The binder covered a patch on a nitroreductase from Pseudonocardiaceae that ran from helices near the N-terminus, across several strands, to a later helix and the loop following it. Exposed hydrophobic side chains lay there among several arginines.

Target sequence: MTSFEQMTPRERNAHMIERIRGGEHAPYQEGRHVLRVLSAPGRVTGEPRPWPIAVTQVDGRHYVAAPNRRRDWVRNLLAAGRCSVERDEQPDRRATLVEGDEAAAAVATYLAALGRPSTLWPFPSDAPVERIRRHTAEIAVFRLEPIGGAACAN

Starting binder, a 68-residue minibinder: QPSEEEIALFEILREEIFSSENPDEYFEFLKSSYSRKFMADFLEYIIQNTSDSENEEILLELLEIYDD

Modelled complex:
């Protein structure tokens, strides 16, 4: 058994994935975020790559964000343009990279709802939308829109 | 495998993390103060022993800090 220290980041993420899968499935709430397991095909292998992430709801739309574009899931999602959300009523999602005011609002909403400073972002957690906006080419924000109907057939 | 003494320390540190106004900075400080093995064992402990949903987003932050 590989020790937690010796695991890859992907292997350590698997521990958080199992926690989310086994936990309460909180409904989306406007202006809040919930933890989900998303999956997208790996850009090299094509195999499904799950990852844990906060999904934030703003104006009835769902967003995922990263503080930089070097994350493997960001690169996979850019290449695929789609993902699935586990245990969701509309699991199949088109993923659109957004910038400008939309991206800044999504990140500001996430950070406000987190309620504590985050050291991962290239700006303070209480940065105004105008400052966040200047970083939208550096960070990654995706809008997740349903592609089709619910997971169950009509 | 962490010793009983380490587990007791981990629980103290876990409580301090989640009572902190800035858990990320506190974790960064611990990361600079302890070995990578200690921090890995601690992070594994936190993930396994934090039972409430309001702290789950912080766990994601800490995991990213550890791997960053």
């Amino acid at each position: 058994m590989t020790s937690f220290e010796q695991m890859t980041p992907r292997e350590r993420n698997a521990h958080m994935i199992e926690r989310i899968r086994g936990g309460e499935h909180a409904p989306y709430q406007e202006g809040r975020h919930v933890l989900r397991v998303l999956s997208a095909p790996g850009r090299v292998t094509g195999e499904p790559r799950p990852w844990p992430i906060a999904v934030t709801q703003v104006d009835g739309r769902h967003y995922v964000a990263a503080p930089n574009r070097r994350r493997d899931w960001v690169r996979n999602l850019l290449a695929a343009g789609r993902c699935s959300v586990e245990r969701d009523e509309q699991p199949d999602r088109r993923a659109t990279l957004v910038e400008g005011d939309e991206a800044a609002a999504a990140v500001a909403t996430y950070l406000a709802a987190l309620g504590r400073p985050s050291t991962l972002w290239p700006f303070p957690s209480d940065a105004p939308v105008e400052r966040i906006r200047r970083h939208t080419a550096e960070i990654a924000v995706f809008r997740l829109e349903p592609i089709g109907g619910a997971a169950c057939a009509n | 495998q962490p010793s009983e003494e380490e587990i007791a320390l981990f629980e103290i540190l876990r409580e301090e993390i989640f009572s902190s106004e800035n858990p990320d900075e506190y974790f960064e400080f611990l990361k600079s103060s302890y070995s990578r093995k200690f921090m890995a064992d601690f992070l594994e402990y936190i993930i396994q022993n934090t039972s409430d949903s309001e702290n789950e987003e912080i766990l994601l932050e800490l995991l990213e800090i550890y791997d960053d």

All structures here were predicted, and all outcomes were computed from their interfaces, not measured. The binder made contact mainly through helices 3 and 4, with help from the start of helix 2. Each step mutated the parent, the best design so far, and was compared with it. Mutated positions are always the binder's, and the residues they touched are the target's.

Step 1 changed E to M at position 44, which rested against target F4, and I to V at position 65, against L120. The modelled interaction got weaker. M44 reached H15 as well as F4, and V65 still met L120, but binder E57 lost touch with target L35. These contacts did not clearly explain the decline.

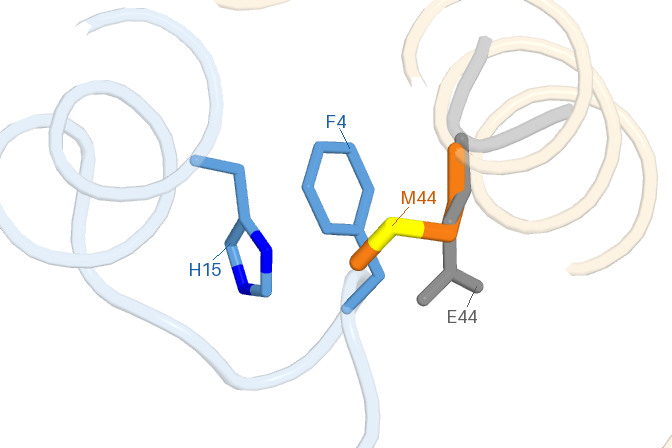
E to M at position 44 beside target F4 and H15, with the old side chain gray, the new one orange and target residues blue. In every panel, a dashed line is a polar contact in that particular model; some don't hold up in repeat predictions, and the text doesn't count them.

Step 2 paired R to F at position 36, near the like-charged target R12, with E to M at position 44, beside F4. This was expected to reduce affinity greatly. F36 only grazed E5, M44 again met F4 and H15, and binder E61 left target L120. Removing an apparent repulsion was evidently not enough, perhaps because the ring found little to cover.

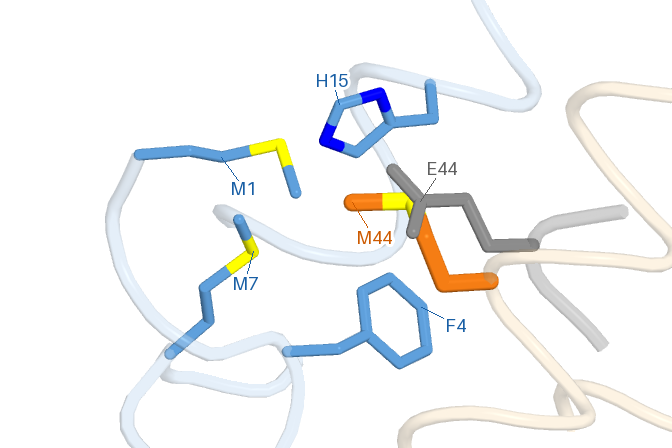
E to M at position 44, with target M1, F4, M7 and H15.

In step 3, the mutations were A to K at position 40, which touched target F4 and E5, and L to F at position 59, which touched M16 and R19. The modelled interaction became far weaker, and the binder could not be placed reliably. Either larger side chain may have crowded the target's N-terminal helices.

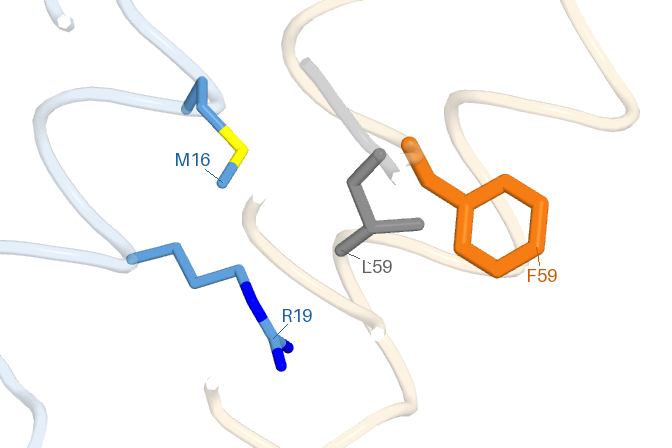
L to F at position 59, overlaid on the parent's pose near target M16 and R19.

Step 4 combined D to E at position 24, L to V at position 59, E to Y at position 61 and E to D at position 64. D24 had hydrogen-bonded to the target's T119 backbone, and L59 had met M16 and R19. E61 had hydrogen-bonded to Y110 and S118, E64 had paired with R71, and both had touched L120. Predicted affinity fell sharply. E24 gained a salt bridge to R116, and Y61 lay against Y110, L114 and L120, but V59 lost R19 and D64 lost L120. The bulky tyrosine or shorter aspartate may have disturbed the fit, though neither was tested alone.

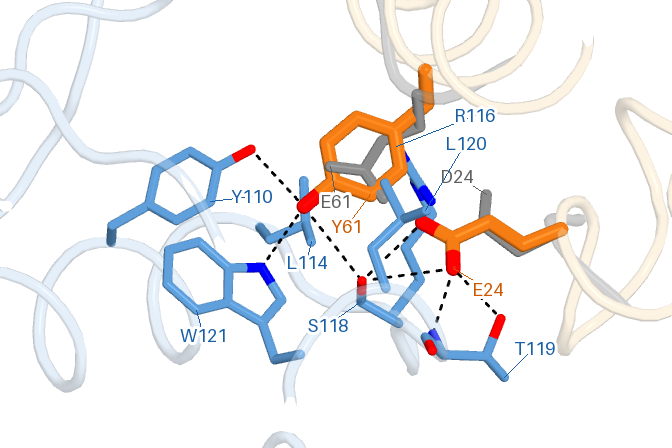
E to Y at position 61 and D to E at position 24, with target Y110, L114, R116 and S118 to W121.

Step 5 made I to V at position 65, beside target L120, and D to E at position 67, which touched P9 and formed a salt bridge with R12. The modelled interaction was essentially unchanged, and the parent stayed. Both replacements kept those contacts, suggesting some tolerance in length and pointing to M44 as the likelier problem in step 1.

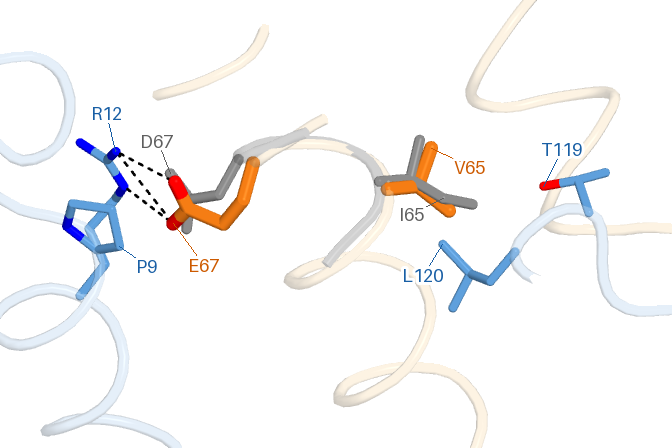
D to E at position 67 and I to V at position 65, with target P9, R12, T119 and L120.

Step 6 brought A to I at position 40, against target F4 and E5; E to A at position 61, hydrogen-bonded to Y110 and S118; and L to M at position 63, against R12 and N13. A large loss of affinity was expected, and no dependable arrangement emerged. Branched bulk at 40 and the missing polar group at 61 were both plausible causes.

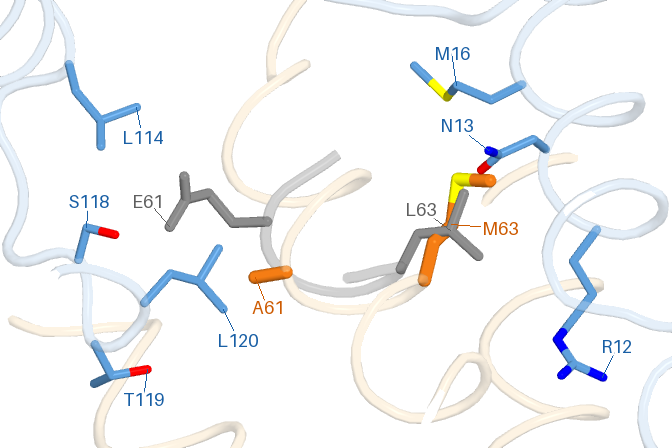
E to A at position 61 and L to M at position 63, overlaid on the parent's pose near target R12, N13, S118 and L120.

Step 7 introduced E to S at position 25, S to D at position 51 and L to W at position 63. The first two sites just brushed target T119 and R19, respectively, while L63 lay against R12 and N13. The modelled interaction got much weaker. S25 and D51 stayed peripheral, whereas W63 traded R12 for M16. Binder Y66 lost target R12 and binder D67 lost target P9, so the large ring may have displaced the end of helix 4.

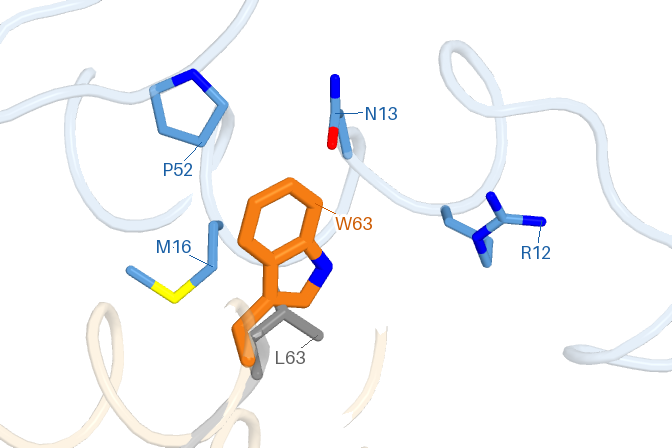
L to W at position 63 among target R12, N13, M16 and P52.

Step 8 made P to T at position 23, E to Q at position 28, L to E at position 60 and I to L at position 65. P23 had touched target R116, E28 had skimmed T119, and I65 had met L120. L60 had nestled among M16, L35, P52 and I53. These mutations were expected to reduce affinity severely, and the binder's placement became uncertain. A carboxylate in the hydrophobic site of L60 was the likeliest cause, since burying an unpaired charge is costly.

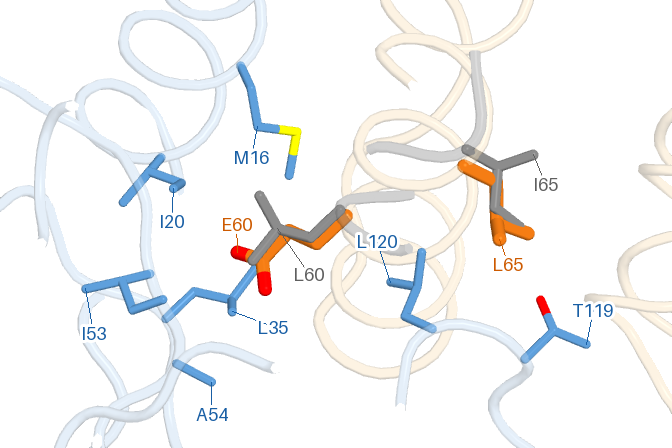
L to E at position 60 and I to L at position 65, overlaid on the parent's pose near target M16, L35, I53 and L120.

Step 9 tried R to W at position 36, near target R12; I to L at position 47, whose backbone hydrogen-bonded to R19; and L to E at position 60, in the hydrophobic site. The modelled interaction was far weaker, with no trustworthy complex. Sharing E60 with step 8 added to the suspicion of that charge, although the other mutations could have contributed.

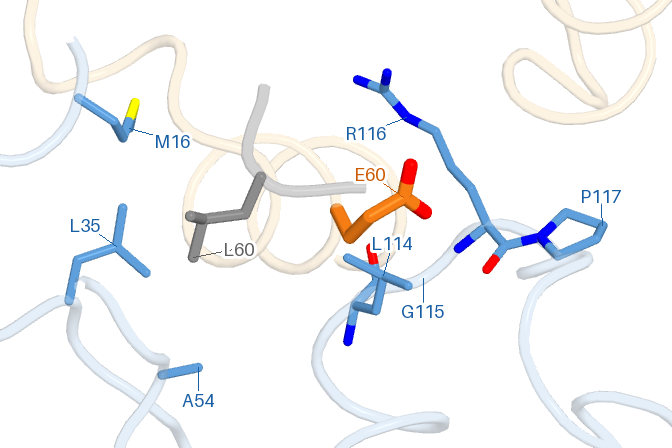
L to E at position 60, overlaid on the parent's pose near target M16, L35, A54 and L114.

Step 10 changed E to S at position 61, the partner of target Y110 and S118, and D to L at position 67, the partner of R12. Predicted affinity dropped. S61 made neither hydrogen bond, and L67 touched R12 without a salt bridge. Serine was probably too short to reach, and leucine offered the arginine no polar group.

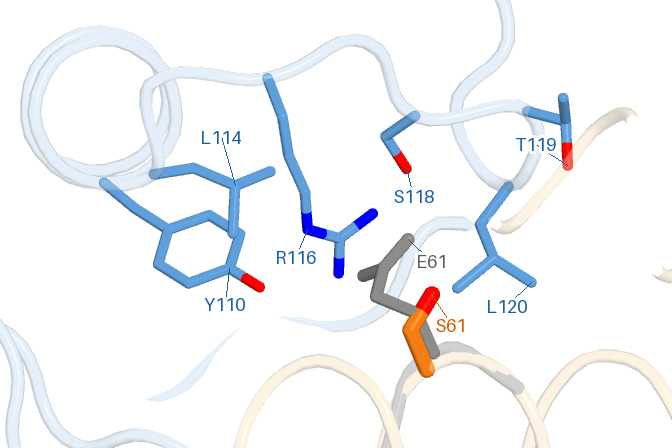
E to S at position 61, with target Y110, L114, R116, S118 and L120.

Step 11 joined L to R at position 59, against target M16 and R19, with I to V at position 65, against L120. The modelled interaction weakened greatly, leaving the binding arrangement unresolved. V65 had been tolerated in step 5, so suspicion fell on R59, a long positive side chain beside a methionine and another arginine.

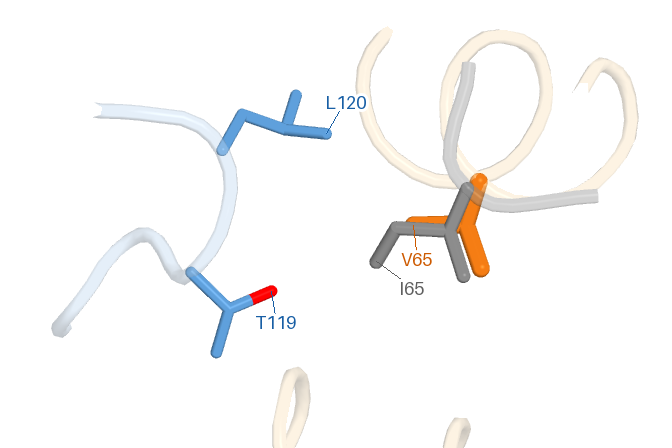
I to V at position 65, overlaid on the parent's pose near target T119 and L120.

Step 12 comprised D to G at position 24, E to R at position 61 and E to R at position 64. These acids had bonded to target T119, to Y110 and S118, and to R71, respectively. Affinity was expected to be much lower, and the binder found no convincing position. The new arginines probably suited a surface bearing R71 and R116 poorly, while glycine removed a hydrogen-bonding side chain.

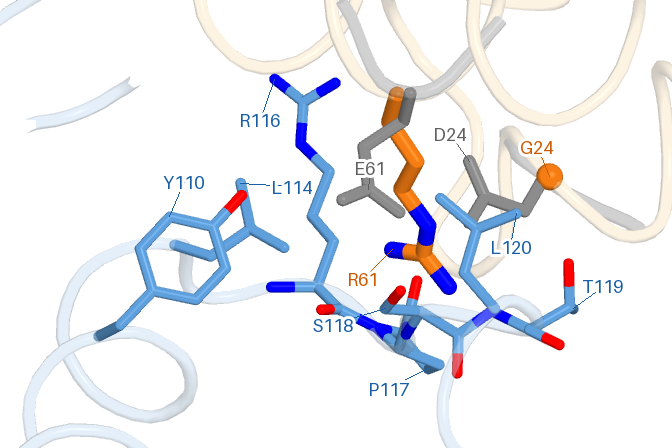
E to R at position 61 and D to G at position 24, overlaid on the parent's pose near target Y110 and R116 to L120.

Step 13 made D to E at position 24, bonded to the target's T119 backbone, and E to L at position 56, which touched L35 and formed a salt bridge with R19. The modelled interaction got stronger, and this design became the parent. E24 kept the backbone bond and added a salt bridge to R116 and hydrogen bonds to S118 and T119. L56 lay against M16 and R19, while binder E61 lost its bond to target S118. Longer reach and hydrophobic cover may both have helped, although E24 had not rescued step 4.

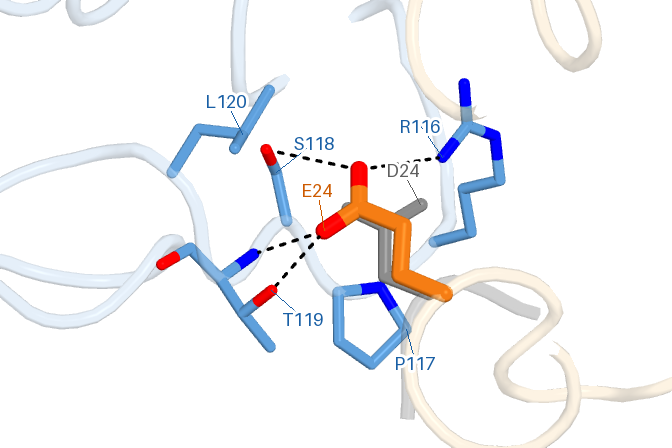
D to E at position 24 beside the target loop from R116 to L120.

Step 14 applied A to M at position 40, L to F at position 43, L to K at position 56 and L to M at position 59. A40 had touched target F4 and E5, and L43 had grazed F4. L56 and L59 had both met M16, with L56 also against R19. Predicted affinity declined steeply, and no reliable placement was found. Crowding near F4 or repulsion between binder K56 and target R19 could have been responsible.

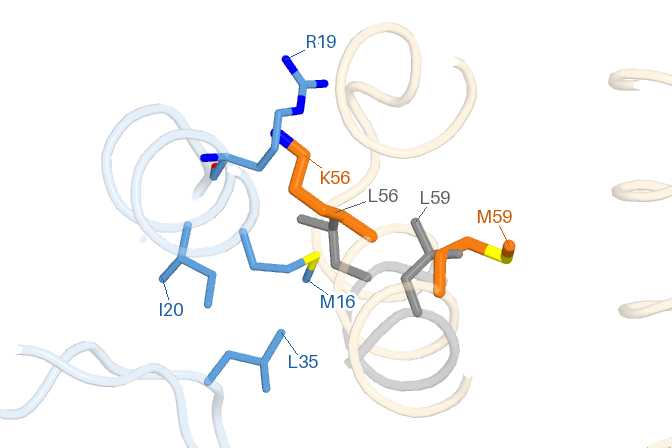
L to K at position 56 and L to M at position 59, overlaid on the parent's pose near target M16, R19, I20 and L35.

Step 15 altered helix 4 with I to L at position 58, against target R116; L to P at position 60, against M16 and P52; and L to A at position 63, against F4, R12 and N13. The modelled interaction got far weaker, and the complex was poorly defined. Proline probably disrupted the helix, and alanine would have left a gap.

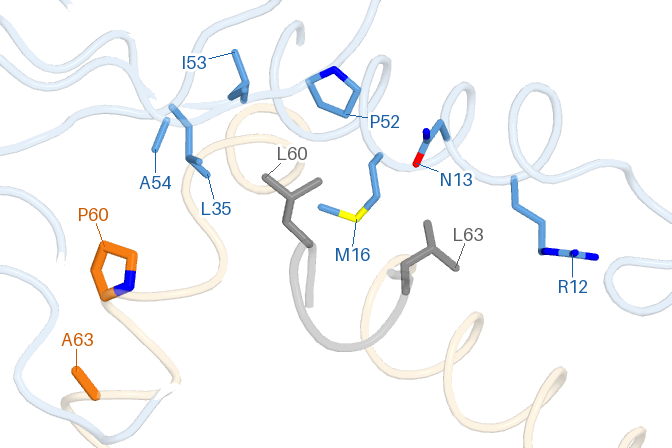
L to A at position 63 and L to P at position 60, overlaid on the parent's pose near target R12, N13, M16 and P52.

Step 16 made E to A at position 57, L to V at position 59 and E to N at position 61. E57 had hydrogen-bonded to target H33 and touched L35 and L114, L59 had met M16, and E61 had met L120. The set was expected to enhance affinity and was carried forward. N61 restored a hydrogen bond to Y110 and kept L120, while A57 and V59 made only light contact. Smaller side chains may have let the helix settle better. V59 had also appeared in step 4, so its company seemed to matter.

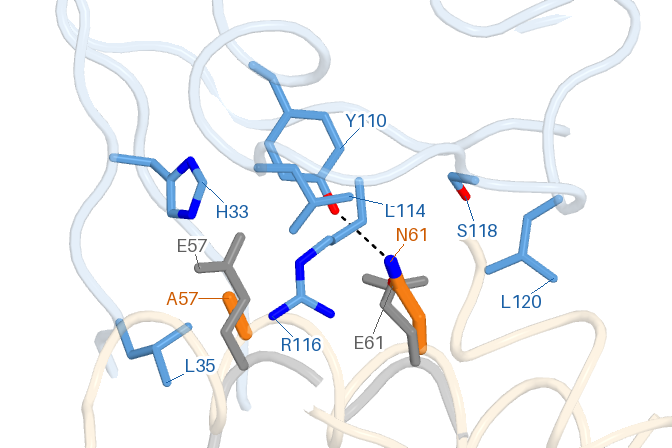
E to A at position 57 and E to N at position 61, with target H33, L35, Y110, L114 and L120.

Step 17 tried A to G at position 40, beside target F4 and E5; E to L at position 44, beside F4; and D to N at position 67, paired with R12. The modelled interaction stayed about level, so the parent was retained. G40 made less contact, L44 added H15, and N67 replaced the salt bridge with a hydrogen bond. Gains and losses may have cancelled, or a neutral polar partner may have sufficed for R12.

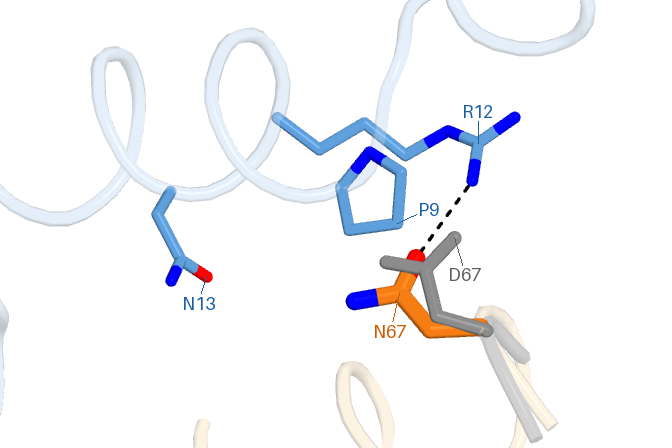
D to N at position 67, with target P9, R12 and N13.

Step 18 combined I to W at position 47, which lay among target F4, M16 and R19; A to F at position 57, lightly touching H33, L35 and L114; and I to S at position 65, against L120. A large reduction in affinity was predicted. W47 kept its backbone bond to R19 but otherwise turned to H15, and S65 nearly lost L120. F57 spread across H33, V34, L35 and A54, which apparently did not make up for the hydrophobic contacts given up.

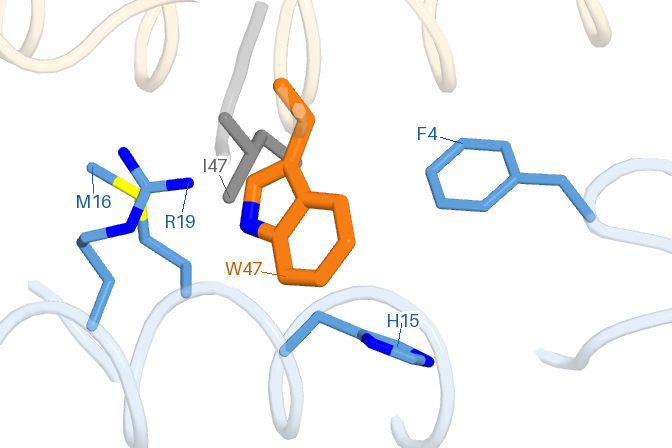
I to W at position 47, with target F4, H15, M16 and R19.

Step 19 introduced I to L at position 46, E to L at position 54, A to S at position 57 and E to Q at position 64. I46 and E54 had no lasting target contacts, A57 had skimmed H33, L35 and L114, and E64 had formed a salt bridge with R71. The modelled interaction got stronger, and all four mutations were kept. S57 hydrogen-bonded to H33, Q64 lay against R71 and L120, and binder V59 closed on target M16. L54 grazed H33, A113 and L114, while L46 stayed clear. The hydrogen bond and closer fit may have outweighed the lost salt bridge, but no mutation was isolated.

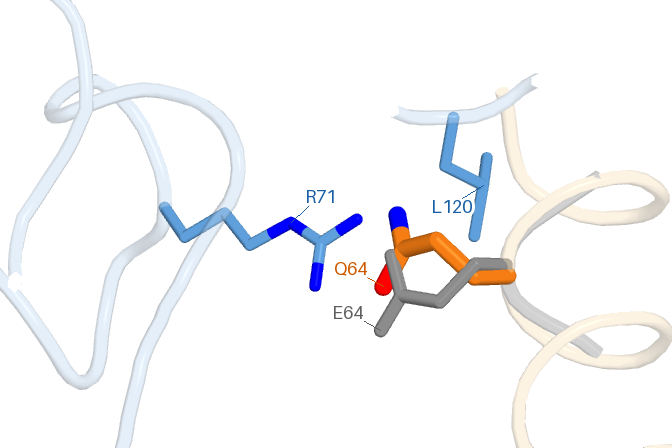
E to Q at position 64 beside target R71 and L120.

The best design came from step 19 and accumulated the mutations of steps 13, 16 and 19. Its interface was predicted with confidence, and its modelled interaction was far stronger than that of the starting binder.

Final sequence: QPSEEEIALFEILREEIFSSENPEEYFEFLKSSYSRKFMADFLEYLIQNTSDSLNLSIVLNLLQIYDD

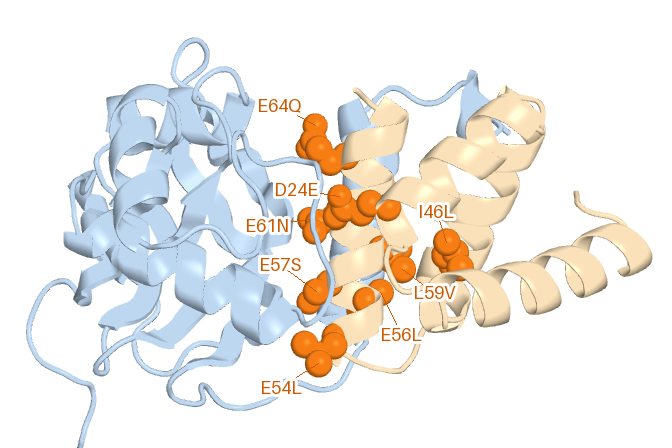
The whole final complex, with the target pale blue, the binder pale orange and side chains that differ from the start as orange spheres.

Overall, the predictions favored a hydrophobic center of moderate-sized side chains. Binder I47, L56, V59 and L60 gathered around target M16, with L60 also reaching P52 and I53. Binder L63 lay along target R12 and N13, binder I65 covered target L120, and position 40 suited a small residue facing target F4 and E5.

Around that center, the predictions favored polar groups of suitable reach: glutamate at 24 for target S118 and T119, serine at 57 for H33, asparagine at 61 for Y110, and glutamine at 64 beside R71. An acid or amide at 67 served target R12. The salt bridges at 56 and 64 proved dispensable.

Most of the things to avoid were inferred from combined mutations. They were charge or proline at 60, positive residues at 56, 59, 61 or 64, larger side chains at 40, and aromatic rings at 36, 47, 59, 61 or 63.